# Fitting a helical minibinder to YedF

We began with a 73-residue minibinder, lying with two helices and their connecting loop against YedF, a sulfurtransferase-like selenium metabolism protein from Eubacteriales.

Our target: MILVEAEGLACPFPVIEAKKALRNSGSEDVVVRVDNEVAVGNLKRLAGSMQRDHSVEEVSVSVFEVTIKGETAEDAEAFKNTAPVFAEADSEYIVQISNKLMGAGNDELGAILMKSFIYSLSEQDRLPQAIVLYNTGVELTCEGSPLLEDLKTLDKAGVSILSCGLCLDFLGLKEKLAIGEITNMYRIAELIRSYRTARP

Our starting binder: GEEEFEREMAALNREFDRAMAAVREEFDPDDPGEREVMRALFLSIFDAYEDKAGERFRRRRAWRAAEAARRGQ

Predicted structure:
Amino acid sequence: MILVEAEGLACPFPVIEAKKALRNSGSEDVVVRVDNEVAVGNLKRLAGSMQRDHSVEEVSVSVFEVTIKGETAEDAEAFKNTAPVFAEADSEYIVQISNKLMGAGNDELGAILMKSFIYSLSEQDRLPQAIVLYNTGVELTCEGSPLLEDLKTLDKAGVSILSCGLCLDFLGLKEKLAIGEITNMYRIAELIRSYRTARP
Amino acid sequence: GEEEFEREMAALNREFDRAMAAVREEFDPDDPGEREVMRALFLSIFDAYEDKAGERFRRRRAWRAAEAARRGQ
């Protein structure tokens, strides 16, 4: 058994230290001690990526030990015979909303247009996989927004509604989010580069 | 105040840069299994950065509001 003491380490360092230990562990188990659930989740992903069994034990309040089982000859052979398959969702699209107003020039008109656009999405033959909002666009998902009922209709129809967390914080709106989920810019960039994007 | 906010943001940016660099150094983006772990780590790093930056924005906003109220007395 190899113990990796990673309490107090911020992401990504518990996972990096675990990976270093696993590089040389052979058939020995690696036990990683961490003090947060984000690290536990990412260690489980690391173990899964290497097709190794794992277990988690909370050994005291907010202190966890993640055991990543040692490699066997059977596991090594199984891993070599398995290849990932990439899937592409080339028919899906998302809607990117970077501003509370649709277009530039007249603010009252821009607000009318954005409401009309969002309502119209619910009537389309093919709904977007997600609506991603950032900058002042996040105002639309917050309390007081005239678009909340239209967005609730889209949410019930299976459209993911994702608002930039940093933007909500900057604008003082994080506690006022009324629909959808908070996401970060890495995920927003990933969605925008991966899917056809409509930008009103 | 403002100088403290700037120092805290500079430190946070260095922490973020160090975390991102460590992932890039340790993981191979051309290995599909490692790339999946890198994605999860990047998501976690961005979450932590944005939470911490958000806390600093909230504190600066509160400080500015309090400062404005004192000047209005």

Every structure and binding effect here was a computational prediction, with no experiment behind it.

The binder's first helix rested on the target's P12, F13 and I16. Its second ran past the target's C11 and N42, across N184 to Y186, and on to L166 and F170. Each trial altered the incumbent, the best design so far.

## Trial 1: R35Q and E50D

The binder's R35 had no lasting contact, while its E50 lay against the target's L166 and N184 and hydrogen-bonded to the M185 backbone. R35Q with E50D was a predicted loss for binding, so the incumbent stayed. Q35 found no partner, and D50 kept only L166. Aspartate, one carbon shorter, probably lacked the reach.

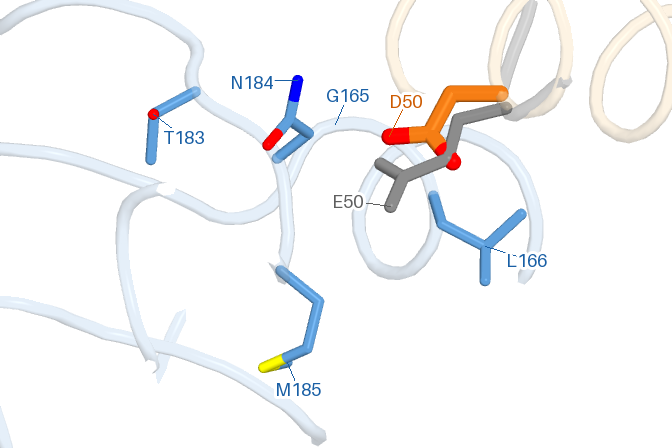
E50D near the target's L166, N184 and M185, with old side chains gray, new ones orange and target residues blue. Here and below, any dashes link polar atoms that lie close in one sampled model; the text goes by what most predictions agree on, which may be fewer bonds.

## Trial 2: S44M and F46L

The binder's S44 touched the target's C11 and hydrogen-bonded to N42, and its F46 covered N184, M185 and Y186. With S44M and F46L, predicted binding was impaired, and we kept the incumbent. M44 added the target's V38 but gave up the hydrogen bond, while L46 retained only Y186. Either loss could have been responsible.

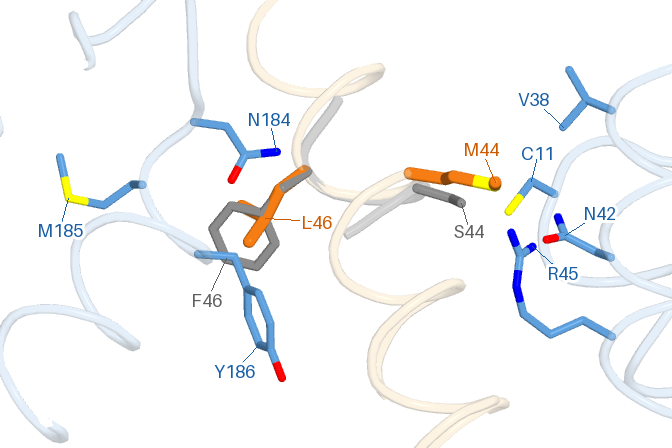
S44M and F46L among the target's C11, V38, N42 and N184 to Y186.

## Trial 3: V23A and F46Y

The binder's V23 rested on the target's P12, and its F46 on N184 to Y186. Bearing V23A and F46Y, it was predicted to engage far less tightly than the incumbent, which remained. No reliable pose emerged, leaving no contacts to explain why. Alanine may have left a gap, or tyrosine's hydroxyl may not have fitted.

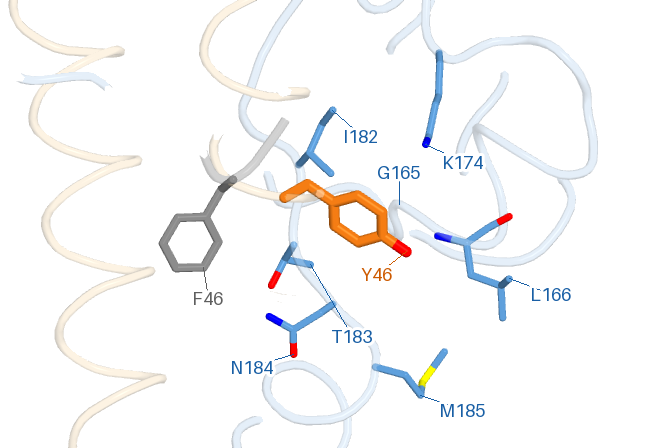
F46Y beside the target's L166, N184 and M185.

## Trial 4: E26W and I45M

The binder's E26 touched the target's I16 and K20, with a salt bridge to R23 and a backbone hydrogen bond to K19. Its I45 sat on C11 and P12. Upon E26W and I45M, the complex was predicted to form more readily, and this became the incumbent.

W26 traded the salt bridge for packing against R23 and kept the rest, while M45 had isoleucine's partners. The binder's F27 also gained the target's V15 and L46. Lysine and arginine have long aliphatic stems that plausibly suited a broad ring, though neither substitution was tested alone.

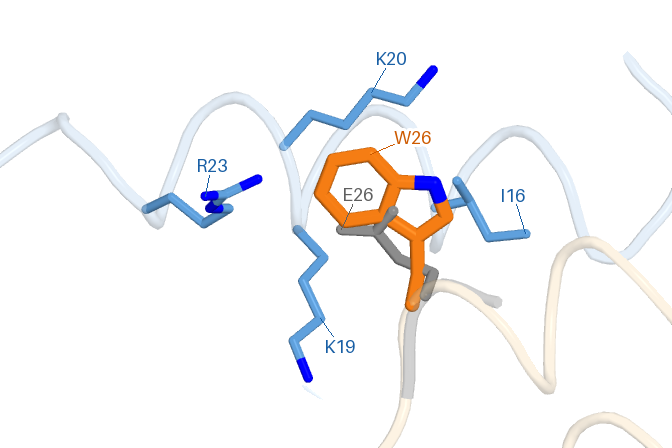
E26W against the target's I16, K19, K20 and R23.

## Trial 5: F46W and E50R

The binder's F46 covered the target's N184 to Y186, and its E50 hydrogen-bonded to the L166 and M185 backbones. For the F46W, E50R variant, the modelled interface bound worse, leaving the incumbent in place. The pose moved, and neither new residue held a contact. These larger side chains may have overfilled the site.

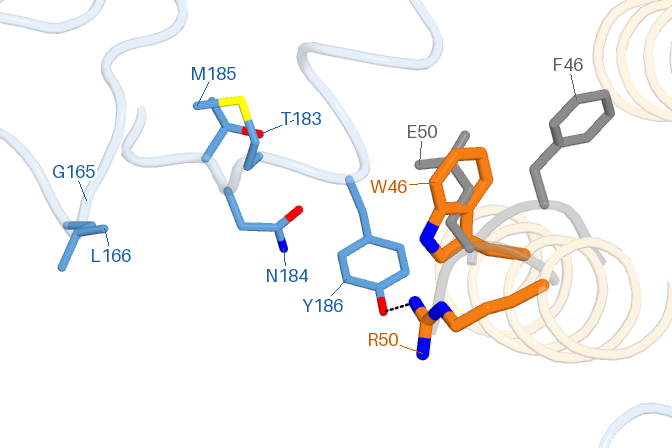
F46W and E50R near the target's L166 and N184 to Y186.

## Trial 6: G33N and E36Y

The binder's G33 only grazed the target's S49, and its E36 had no regular partner. G33N with E36Y was a predicted gain for binding, and we carried both forward. N33 settled against S49, and Y36 against the target's R45 and T82. Together they probably enlarged the interface from positions that had contributed little.

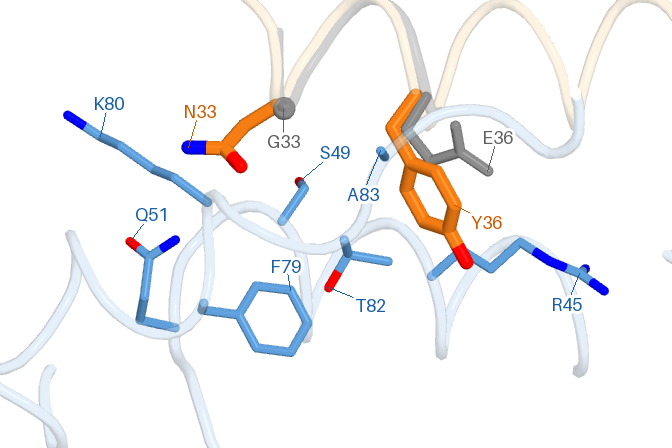
G33N and E36Y beside the target's R45, S49, F79 and T82.

## Trial 7: E34M and L41Y

The binder's E34 formed a salt bridge with the target's K19, and its L41 nestled among P12, V15 and N42. We substituted E34M and L41Y. What followed for predicted binding was severe impairment, so the incumbent stood. Without a trustworthy pose, the cause was uncertain: methionine removed a charge, and tyrosine may have been too bulky.

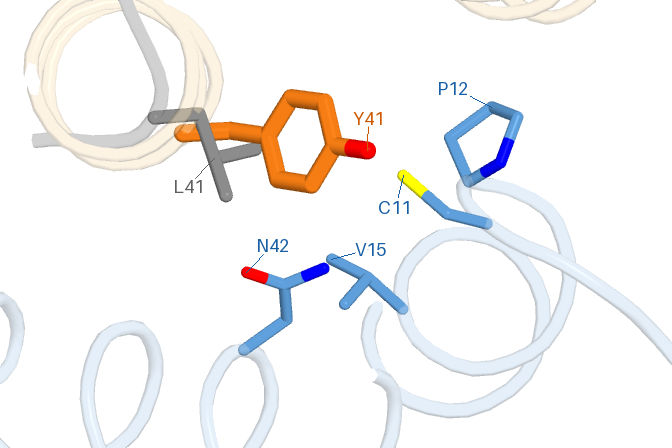
L41Y among the target's C11, P12, V15 and N42.

## Trial 8: L43E and D47E

The binder's L43 leaned on the target's Y186, and both its backbone and D47 hydrogen-bonded to N184. The binder bearing L43E and D47E was predicted to engage about as tightly as the incumbent, which we retained. Neither glutamate held a contact. The binder shifted, leaving the target's Y186 and E190 and meeting Y119 and E123, which perhaps compensated.

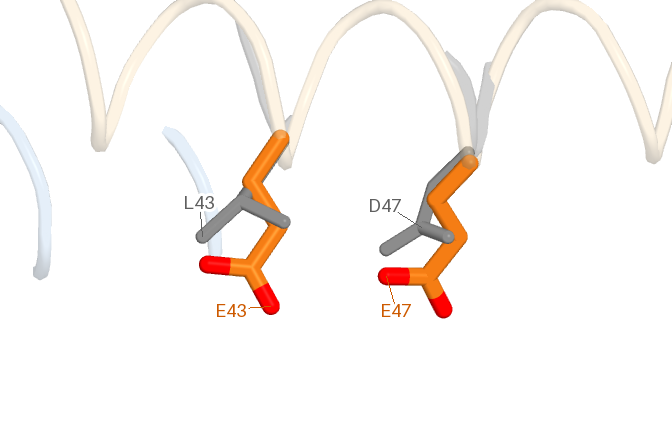
L43E and D47E, with the old binder overlaid on the new pose and no target residue near enough to draw.

## Trial 9: W26Y and V37T

The binder's W26 lay across the target's I16, K20 and R23, while its V37 brushed V15, R45, L46 and S49. Upon W26Y and V37T, the complex was predicted to form far less readily, and both were dropped.

Y26 kept the packing but lost the backbone hydrogen bond to the target's K19. T37 touched L46 and hydrogen-bonded to S49, while the binder's F27 lost L46 and its Y36 lost R45. A smaller ring or a newly polar neighbour may have loosened this region.

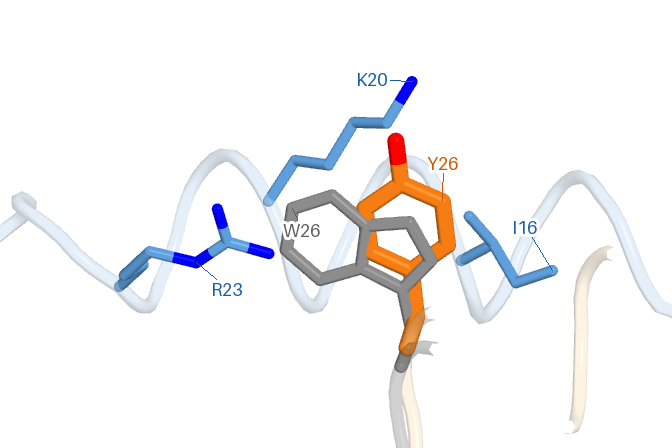
W26Y against the target's I16, K20 and R23.

## Trial 10: E34D and R61H

The binder's E34 paired with the target's K19, and its R61 hydrogen-bonded to the D169 and F170 backbones. For the E34D, R61H variant, the modelled interface bound about the same, and the incumbent stayed. D34 preserved the salt bridge, while H61 had no steady partner. Apparently either acid served, and the arginine's bonds were dispensable.

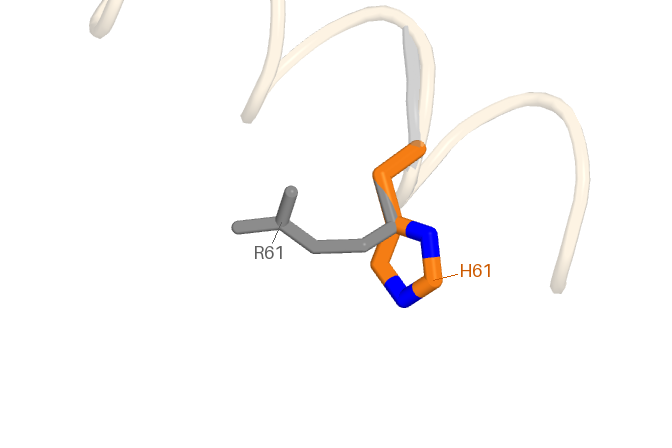
R61H, with the old binder overlaid on the new pose and no target residue within drawing range.

## Trial 11: F57W and R58V

The binder's F57 rested on the target's L166 and F170, and its R58 formed a salt bridge with D169. F57W with R58V was predicted to be roughly binding-neutral, and was not adopted. V58 made no lasting contact, but W57 found the target's L109 and I112. One hydrophobic patch may have stood in for another.

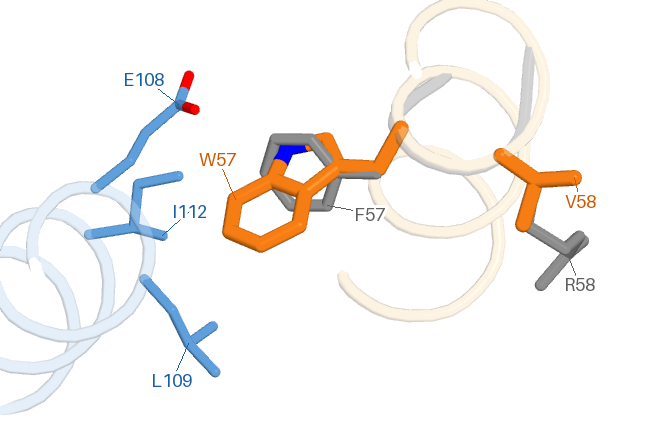
F57W and R58V with the target's E108, L109 and I112, the old binder overlaid on the new pose.

## Trial 12: A48Q and Q73G

Neither the binder's A48 nor its terminal Q73 had a steady target contact. We substituted A48Q and Q73G. Predicted binding was enhanced, giving a new incumbent. Q48 reached the target's A10 and C11 and hydrogen-bonded to the C11 backbone, while G73 remained unengaged. Glutamine's length and amide offered the likelier explanation, since loops often leave backbone groups available.

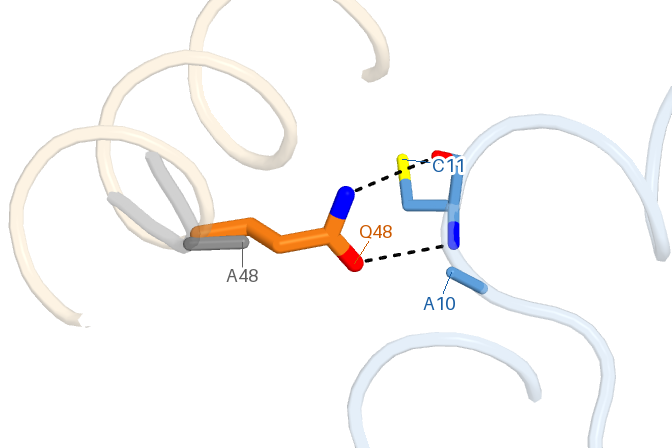
A48Q beside the target's A10 and C11.

## Trial 13: A19G and F42R

The binder's A19 touched the target's P12 and F13, and its F42 lay on Y186. With A19G and F42R, it was predicted to engage about as tightly as the incumbent, which we kept. G19 merely skimmed its old partners, and in a shifted pose R42 formed salt bridges with the target's E123 and D125. These may have offset the lost packing.

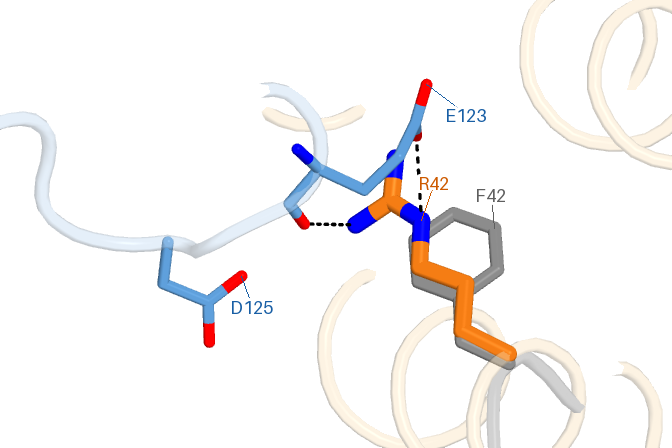
F42R with the target's E123 and D125, the old binder overlaid on the new pose.

## Trial 14: F27Y and F42M

The binder's F27 contacted the target's V15, K19 and L46, and its F42 contacted Y186. Upon F27Y and F42M, the complex was predicted to form much less readily, so the incumbent remained. Y27 kept only K19, and M42 found no replacement for Y186. A hydroxyl probably suited the hydrophobic V15 and L46 poorly, although either substitution could have done the damage.

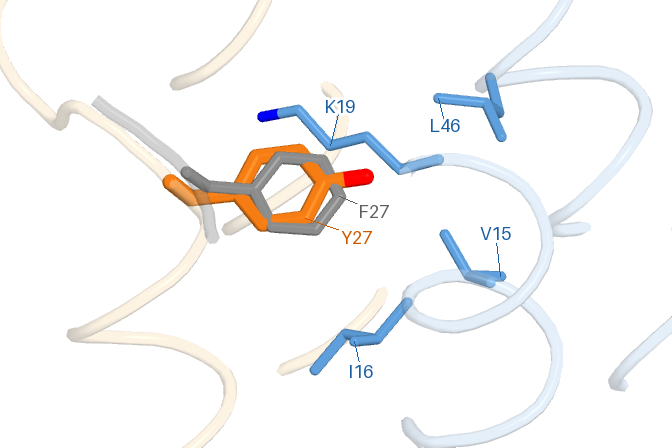
F27Y near the target's V15, K19 and L46, the old binder overlaid on the new pose.

## Trial 15: R39Q and E50L

The binder's R39 touched the target's Y186 and paired with E190, close to the like-charged R187. Its E50 still bonded to the L166 and M185 backbones. For the R39Q, E50L variant, predicted binding hardly differed, and the incumbent stayed.

Q39 kept Y186 and shed an attraction and a repulsion, which perhaps cancelled. L50 packed against the target's G165 and L166, possibly replacing hydrogen bonds with hydrophobic contact in a way aspartate and arginine had not.

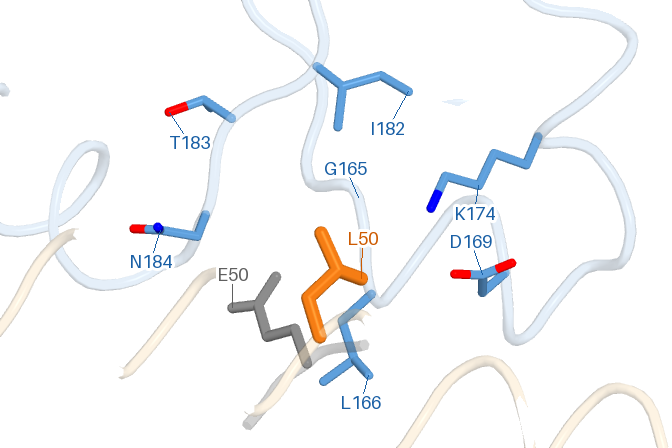
E50L beside the target's G165, L166 and N184.

## The resulting design

The best design came from trial 12 and carried E26W, G33N, E36Y, I45M, A48Q and Q73G. Its predicted binding was far better than the starting binder's, with a confidently modelled interface.

Its sequence: GEEEFEREMAALNREFDRAMAAVREWFDPDDPNERYVMRALFLSMFDQYEDKAGERFRRRRAWRAAEAARRGG

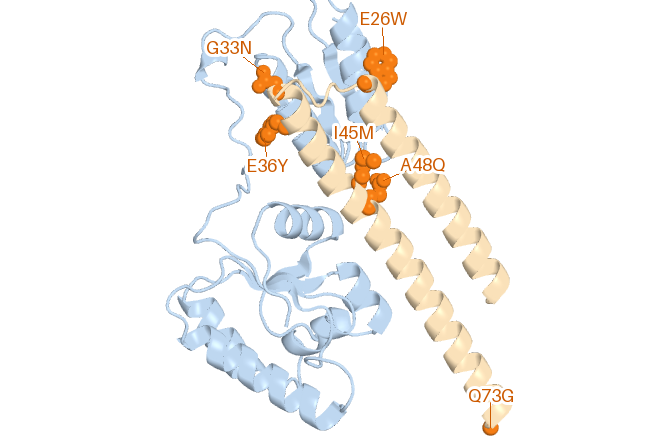
The final complex, with the target pale blue, the binder pale orange and side chains differing from the start as orange spheres.

## What YedF wanted from a binder

Since substitutions came in pairs, each preference was an inference. The predictions favored a hydrophobic core: the binder's V23, L41 and M45 around the target's P12, its F27 against V15 and L46, and its F46 over N184 to Y186. Around that core they favored tryptophan at binder position 26 across the target's K20 and R23, asparagine at 33 against S49, tyrosine at 36 against R45, and glutamine at 48 reaching the C11 backbone.

They also supported keeping an acid at binder position 34, a small hydrogen-bonding residue at 44, and glutamate or leucine at 50. The binder's arginines at 39, 58 and 61 appeared replaceable.

The predictions argued against aspartate or arginine at binder position 50, and against every replacement tried for F46. Above all, they warned against tyrosine at 26, 27, 41 or 46, each part of a pair with a large predicted loss. Added size seemed most useful where it reached uncovered target surface and left the core undisturbed.